Designing a helical minibinder for a Sporichthya acyl carrier protein

The target, an acyl carrier protein from Sporichthya: MTTDARISADAEVLDVVRRLITEVVGEEYLLDLEIGRETSFEDDLEMESIEFVKFGSRLTAHYGGGVDFAAFLADKDLDEIIEMRVGTVVDYVIAATS

The starting binder, 73 residues long: MKKRKYTYASLLRMFRDLRDYLLEKEELAAEAGALGAEELEIIEEEIRLAMIFLRQFRAEIEYMRKEEEEEAQ

Folding the sequences together gives this model.
């Protein structure tokens, strides 16, 4: 993947992740928050396990067989999941779809 | 005493809430003809993800219980 293609893929995946997060938590909870790679799912977005489950399922459905979010989480402990940032998910999606 | 993002009580609440959510989704998926194939795939994936969280909550609850017992001795 070229540097320009990686920058475009990063931006495209981040836009998808933003949209899916918005669908799960609601637009009204995000009015003053810009979601970026450093945004924490729990600390910044206040997403708990149910919202994260909804997000993960939608993410997997969007990208299809290349992305398996349940498998991605299966090797992580609770602290790693709770502390996860949006950028970690973006990186995973890019790797899984390349 | 270390500060945690969660307590024993909050982990039990999260476990219970997610368990109840999972049970609701399993009942919905079991109703043949109520959902299309795409909707069923979404629910099945939610169930897979929820099971990962439930296992992690249970493991952490057990770890906290063991810490409390060791401090009491």
């Amino acid at each position: 993947m070229t540097t320009d293609a990686r920058i475009s893929a990063d931006a495209e995946v981040l836009d998808v992740v933003r949209r899916l997060i918005t669908e799960v938590v609601g637009e009204e909870y995000l009015l003053d928050l810009e979601i970026g790679r450093e945004t924490s799912f729990e600390d910044d977005l206040e997403m708990e396990s149910i919202e994260f489950v909804k997000f993960g399922s939608r993410l997997t459905a969007h990208y299809g067989g290349g992305v398996d979010f349940a498998a991605f989480l299966a090797d992580k402990d609770l602290d790693e999941i709770i502390e996860m940032r949006v950028g970690t998910v973006v990186d995973y999606v890019i790797a899984a779809t390349s | 005493m270390k500060k945690r993002k969660y307590t024993y009580a909050s982990l039990l609440r999260m476990f219970r809430d997610l368990r109840d959510y999972l049970l609701e989704k399993e009942e919905l998926a079991a109703e043949a003809g109520a959902l299309g194939a795409e909707e069923l795939e979404i629910i099945e994936e939610e169930i897979r993800l929820a099971m990962i969280f439930l296992r992690q909550f249970r493991a952490e609850i057990e770890y906290m219980r063991k810490e409390e017992e060791e401090e009491a001795q």

The site was largely helical, running from target Glu48 to Ala61 and from Asp68 to Glu83, with Asp43 alongside. The binder laid its second helix across this surface, with further contacts from its first helix and N-terminal loop. All structures and outcomes here were computed, not measured by experiment. Each variant was built on and compared with the best design so far, called the reference, and every mutation is in the binder.

1. Glu45Gln, Leu49Phe and Phe53Ala changed the second helix. Glu45 had lain against target Ser57 and Thr60, Leu49 against target Val53, Gly56, Ser57, Phe69 and Ala70, and Phe53 against target Ser49, Phe52, Val53 and Ile81. Incorporating the three was predicted to reduce affinity sharply. No reliable binding arrangement emerged. Crowding at 49 and a cavity at 53 were both plausible causes.

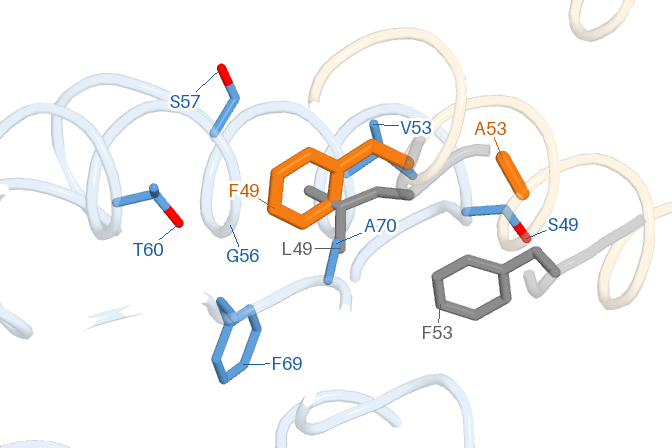
Leu49Phe and Phe53Ala near target Ser49, Val53, Gly56 and Phe69, with old side chains gray, new ones orange and target residues blue. Only one of the repeated predictions is pictured each time, with dashes for its possible hydrogen bonds; the description keeps to bonds found in a majority of the models.

2. Tyr21Met, Leu49Tyr and Ala50Met came next. Tyr21 had rested on target Ile50 and Lys54, Leu49 sat near target Gly56, and Ala50 grazed target Val53. With these in the binder, predicted affinity fell steeply. The model again could not place the binder with confidence. Both variants had put a ring at 49, suggesting limited room, though neither isolated that change.

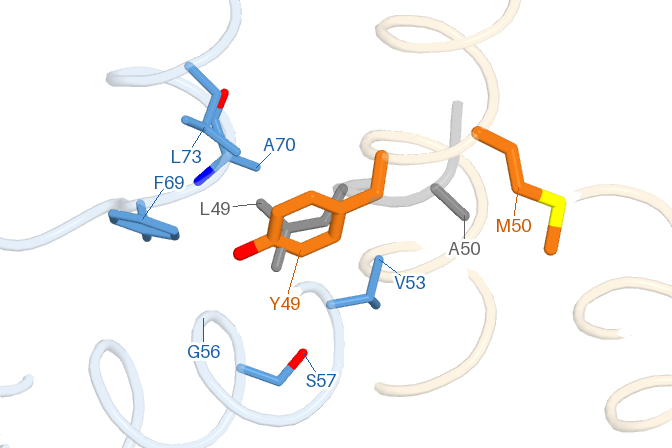
Leu49Tyr and Ala50Met beside target Val53, Gly56, Phe69 and Ala70.

3. Leu49Ile alone altered the side chain nestled among target Val53, Gly56, Ser57, Phe69 and Ala70. Once it was introduced, modelled binding improved, and this became the reference. Ile49 touched the same residues, so the contacts did not explain the gain. Branching nearer the backbone may have fitted this shallow, mostly nonpolar patch more snugly.

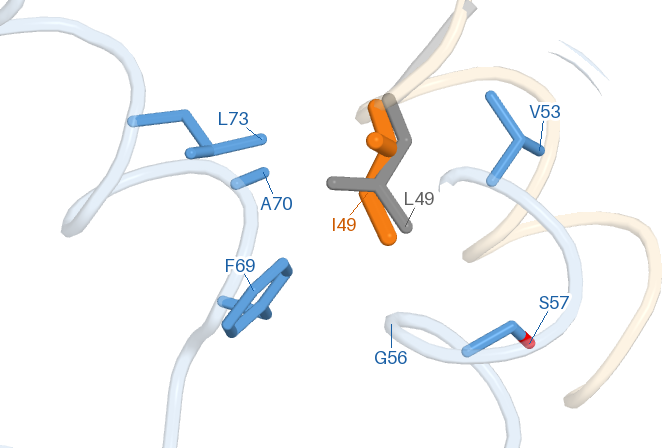
Leu49Ile among target Val53, Gly56, Ser57, Phe69 and Ala70.

4. Asp17Arg, Tyr21Phe and Phe57Ile involved both helices. Asp17 had skimmed target Ile50, Tyr21 lay on target Ile50 and Lys54, and Phe57 on target Ser49 and Leu78. This variant was predicted to bind better, and all three mutations were carried forward. Arg17 formed a salt bridge with target Glu48, and Phe21 additionally reached target Val53. Ile57 kept only target Leu78, while binder Met14 and Leu18 now met target Ser49. Replacing an acid with a base near a glutamate made chemical sense, but the credit could not be divided.

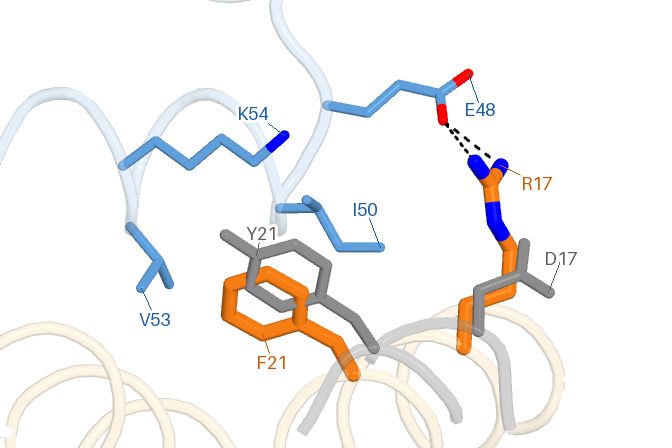
Tyr21Phe and Asp17Arg facing target Glu48, Ile50, Val53 and Lys54.

5. Glu41Ala shortened a side chain that only brushed target Ala61. Predicted affinity was essentially unaltered, and the reference stayed. Ala41 made no lasting contact, so the glutamate had probably contributed little.

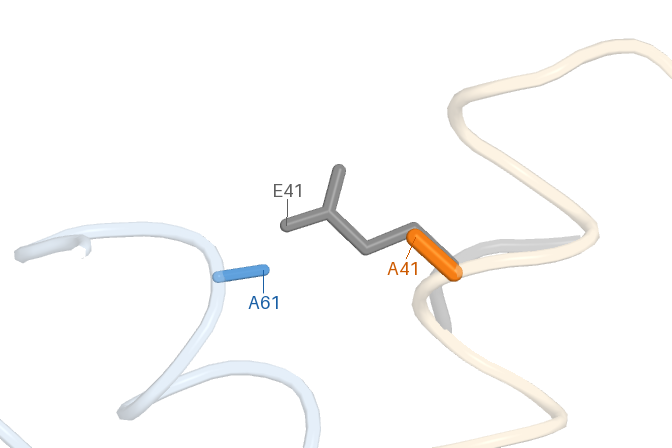
Glu41Ala near target Ala61.

6. Phe53Trp enlarged the ring that now sat against target Ser49, Phe52, Leu78 and Ile81. Incorporating it reduced predicted affinity. Trp53 traded target Leu78 for Val53, while binder Tyr6 lost its hold on target Asp79 and binder Leu18 left target Ile50. The indole probably shifted the binder, at a cost that a salt bridge gained between binder Arg48 and target Asp68 did not repay.

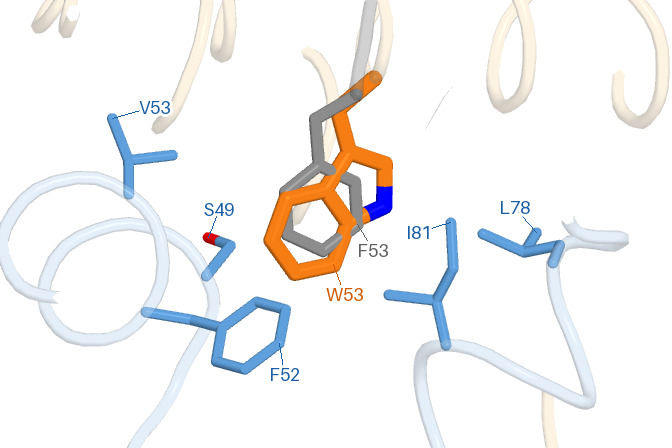
Phe53Trp with target Ser49, Phe52, Val53, Leu78 and Ile81.

7. Phe21Trp, Arg48Ser and Ile57Trp were combined. Phe21 had covered target Ile50, Val53 and Lys54, Arg48 had grazed target Ala70, and Ile57 had leaned on target Leu78. When these went in, computed affinity dropped sharply. There was no dependable complex to inspect. Either tryptophan could have been too bulky, and the serine removed a positive charge near target Asp68.

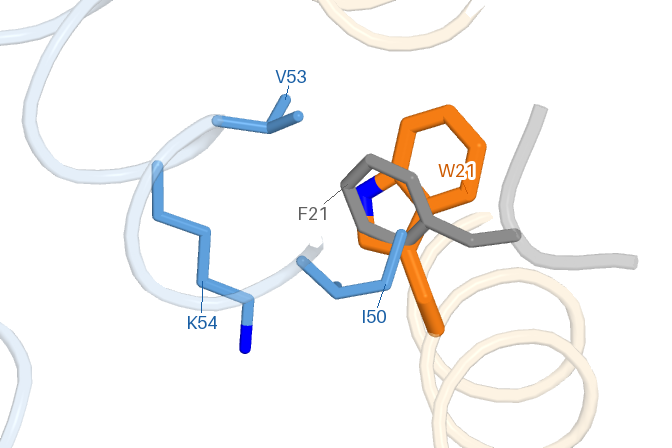
Phe21Trp over target Ile50, Val53 and Lys54.

8. Leu18Phe, Ile42Val and Arg48His followed. Leu18 had touched target Ser49 and Ile50, Ile42 shared a backbone hydrogen bond with target Ser57, and Arg48 lay just within reach of target Ala70. With these introduced, modelled binding weakened greatly. Phe18 added target Val53, Val42 kept the hydrogen bond, and His48 settled on target Ala70. However, binder Lys5 lost target Asp43, Ile82 and Glu83, suggesting that the local gains came with a displaced N-terminal loop.

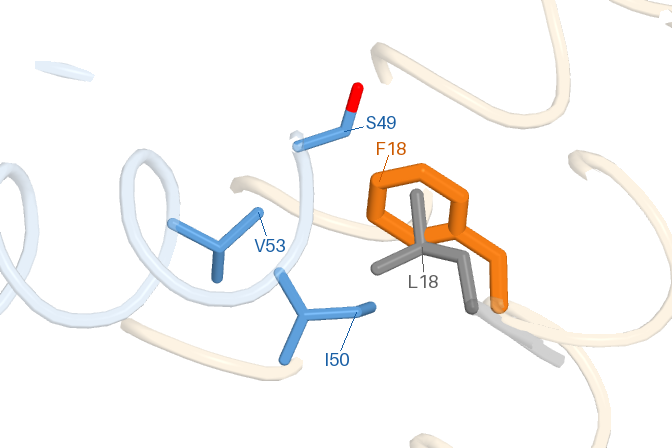
Leu18Phe beside target Ser49, Ile50 and Val53.

9. Glu41Phe came with Arg58Lys and Ile61Met. Glu41 had hardly reached target Ala61, and the other two had no persistent target contact. The variant was predicted to bind better and became the reference. Phe41 lay across target Thr60 and Ala61, and binder Arg48 paired with target Asp68, while Lys58 and Met61 stayed clear of the target. A ring covering methyl groups that alanine at 41 had not reached was the likeliest explanation, though it was not tested alone.

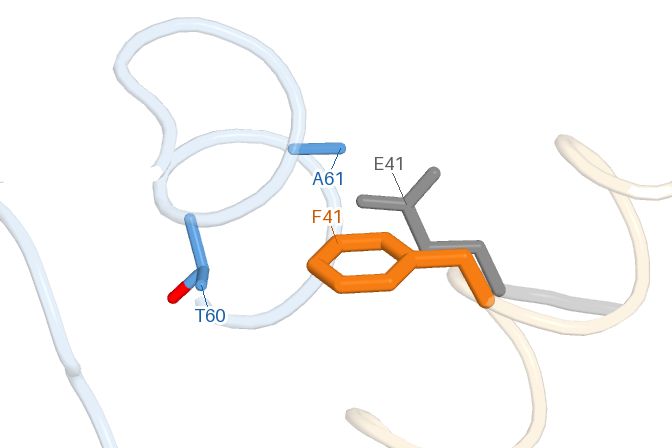
Glu41Phe next to target Thr60 and Ala61.

10. Lys3Asn and Thr7Ser changed loop residues with no regular target contact, and Ile52Val trimmed a side chain resting on target Ala70, Leu73 and Ala74. Predicted affinity was about the same, so none was kept. Val52 retained those partners, which suggested that the extra carbon mattered little, although binder Ala50 slipped off target Val53.

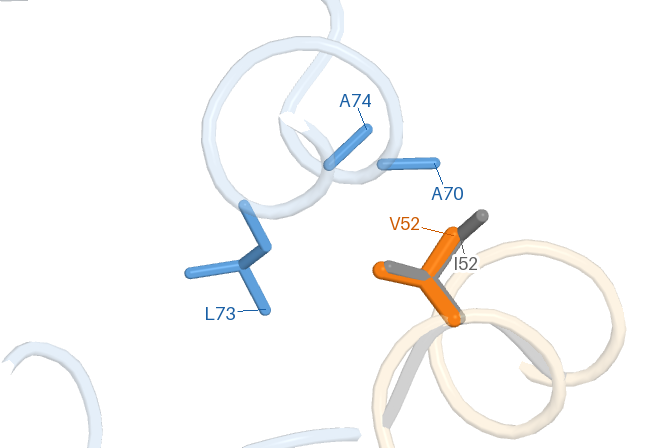
Ile52Val against target Ala70, Leu73 and Ala74.

11. Phe21Pro replaced the ring spanning target Ile50, Val53 and Lys54. Incorporating it cut predicted affinity severely. Pro21 reached only target Ile50. Binder Leu11 and Met14 left target Leu78 and Ser49 respectively, and binder Lys5 exchanged target Asp43 for Asp79 and Glu83. Proline offers less surface and cannot donate a helical hydrogen bond, so it probably disturbed both the packing and the first helix.

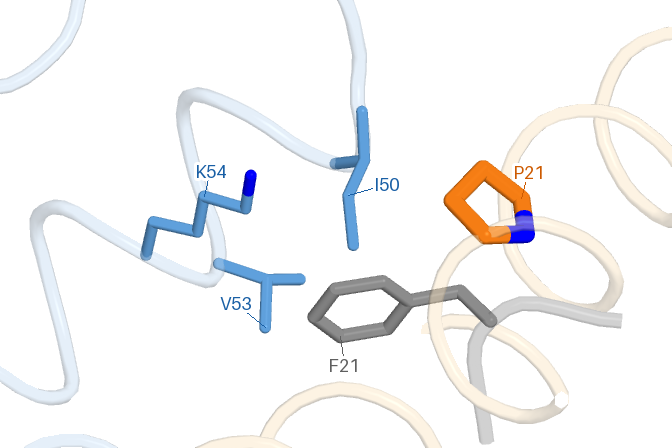
Phe21Pro by target Ile50, Val53 and Lys54.

12. Ile52Val was joined by Gln56Arg and Glu69Ala. Ile52 had sat on target Ala70, Leu73 and Ala74, Gln56 had touched target Ile81 and hydrogen bonded to the target Lys76 backbone, and Glu69 had no stable partner on the target. With these in place, predicted affinity held, and the reference was unchanged. Val52 kept the same neighbors. Arg56 bonded to the backbone of target Ala74 and Lys76 and packed against target Ala74 and Leu78 instead of Ile81, apparently an even exchange.

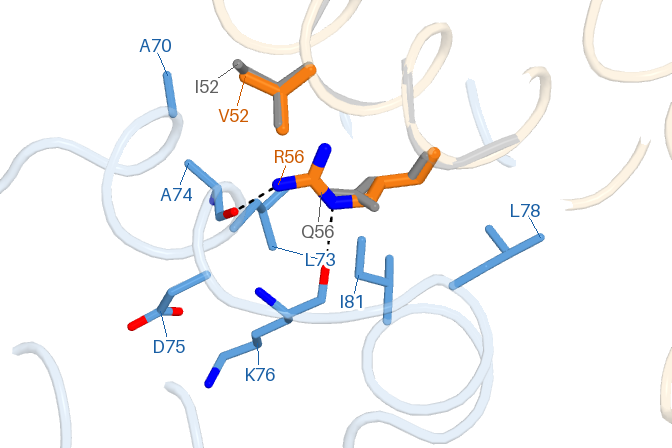
Gln56Arg and Ile52Val near target Ala74, Lys76, Leu78 and Ile81.

13. Tyr6Leu, Arg48Gln and Ile49Thr were made together. Tyr6 had lain on target Leu78 and Ile82 and hydrogen bonded to target Asp79, Arg48 had paired with target Asp68, and Ile49 had filled the patch around target Gly56. Once they were introduced, modelled binding weakened. Leu6 retained only target Ile82, Gln48 touched target Ala70 without the salt bridge, and Thr49 held only target Val53. Each gave up contacts, so any could have contributed.

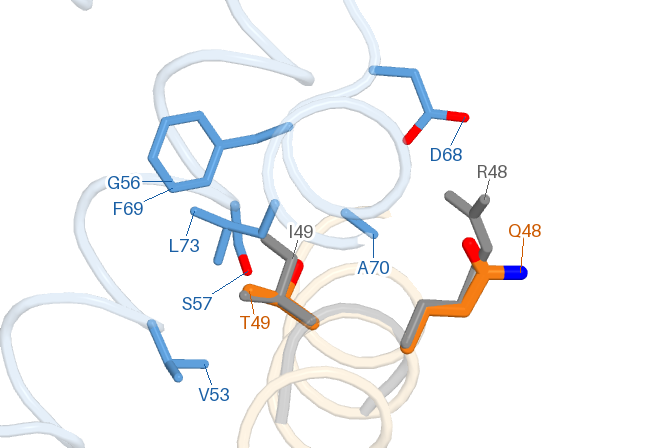
Ile49Thr and Arg48Gln with target Val53, Gly56, Asp68, Phe69 and Ala70.

14. Phe21His, Ile42Leu and Ala50Pro altered the ring over target Ile50, Val53 and Lys54, the residue whose backbone bonded to target Ser57, and the alanine against target Val53. This variant was predicted to bind far worse. His21 kept only target Ile50, Leu42 lost contact, and binder Phe41 came off target Thr60 and Ala61. Pro50 still touched target Val53 but may have bent the second helix, and histidine was probably too polar to replace phenylalanine.

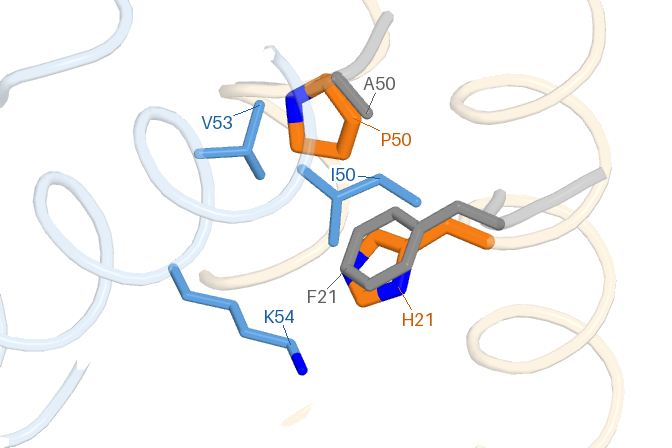
Phe21His and Ala50Pro facing target Ile50, Val53 and Lys54.

15. Lys5Leu, Glu45Ile and Glu46Gln each removed a charge. Lys5 had paired with target Asp43, Glu45 had touched target Ser57 and Thr60 close to the like-charged Asp68, and Glu46 had lain along target Val53, Lys54 and Ser57. Predicted affinity was badly compromised. Ile45 added target Ala61, and Gln46 hydrogen bonded to target Ser57 but left Lys54. The salt bridge at 5 vanished, as did binder Ile42's bond to target Ser57. These losses seemingly outweighed any relief of repulsion at 45.

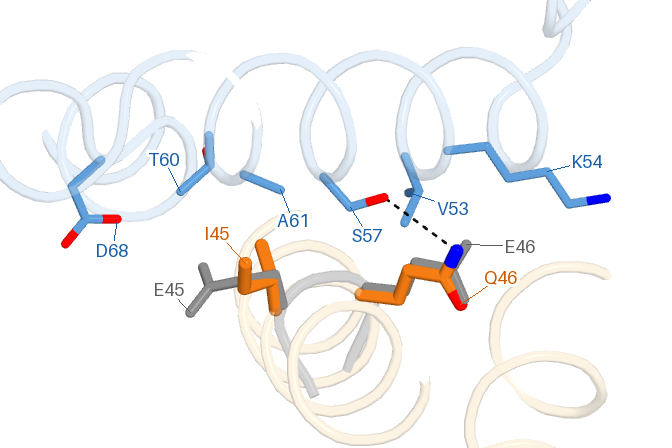
Glu45Ile and Glu46Gln along target Lys54, Ser57, Thr60, Ala61 and Asp68.

16. Ala34Glu, at a position away from the target, accompanied Ile52Val and Gln56Arg, whose original side chains met target Ala70, Leu73 and Ala74, and target Lys76 and Ile81, respectively. Incorporating them did not appreciably alter predicted affinity, and they were not retained. Glu34 found no partner, while Val52 and Arg56 repeated their contacts from variant 12, again suggesting tolerance without benefit.

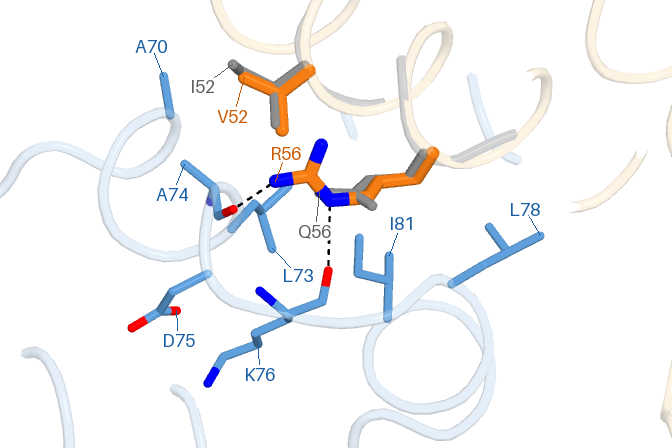
Gln56Arg and Ile52Val alongside target Ala70, Leu73, Ala74 and Lys76.

17. Glu46Lys, Ala50Gly and Gln56Trp changed residues that had touched, respectively, target Val53, Lys54 and Ser57, target Val53, and target Lys76 and Ile81. When they were put in, predicted affinity fell a long way. Lys46 no longer touched target Lys54, Gly50 scarcely reached target Val53, and Trp56 rested on target Leu78 without the backbone hydrogen bond. Binder Tyr6 lost target Leu78 and Asp79. Charge repulsion, a loosened helix and crowding by the indole could all have played a part.

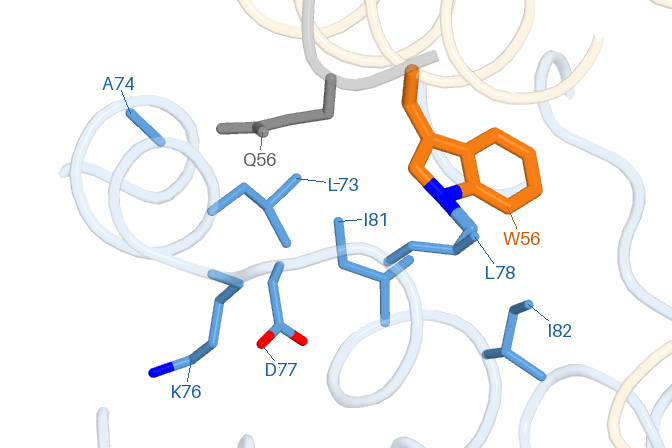
Gln56Trp near target Lys76, Asp77, Leu78 and Ile81.

The best design overall was variant 9, carrying Asp17Arg, Tyr21Phe, Glu41Phe, Leu49Ile, Phe57Ile, Arg58Lys and Ile61Met. Its interface was modelled with confidence, and it was predicted to bind far better than the starting binder.

Its sequence: MKKRKYTYASLLRMFRRLRDFLLEKEELAAEAGALGAEELFIIEEEIRIAMIFLRQIKAEMEYMRKEEEEEAQ

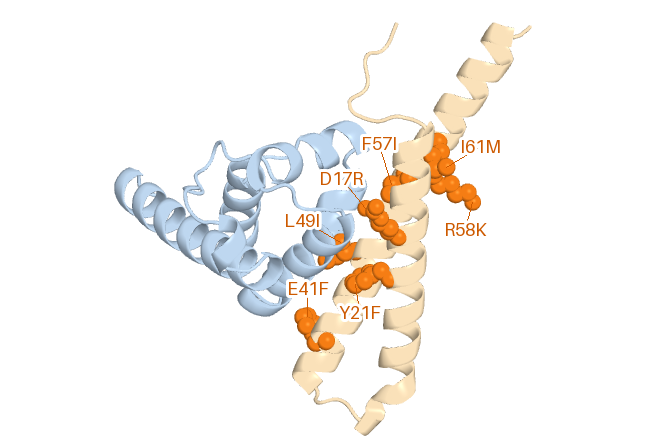
The whole final complex, with the target pale blue, the binder pale orange and side chains that differ from the start as orange spheres.

Against this target, the predictions favored a closely fitted nonpolar core: binder Ile49 over target Gly56 and Phe69, Phe53 against target Phe52 and Ile81, and Phe21 across target Ile50, Val53 and Lys54. Isoleucine or valine served at 52. The improved variants also brought Ile57 against target Leu78 and Phe41 over target Thr60 and Ala61, although neither was tested alone.

Around that core, the predictions favored basic residues facing the target's acids, with binder Lys5, Arg17 and Arg48 meeting target Asp43, Glu48 and Asp68. They also favored hydrogen bond donors: binder Tyr6 for target Asp79, and glutamine or arginine at 56 for the target Lys76 backbone. The clearest things to avoid were tryptophan at 53 and proline at 21. Rings or threonine at 49, proline or glycine at 50, larger rings at 18, 21, 56 or 57, and loss of the charge at 5 or 46 were suspect too, but appeared only alongside other mutations.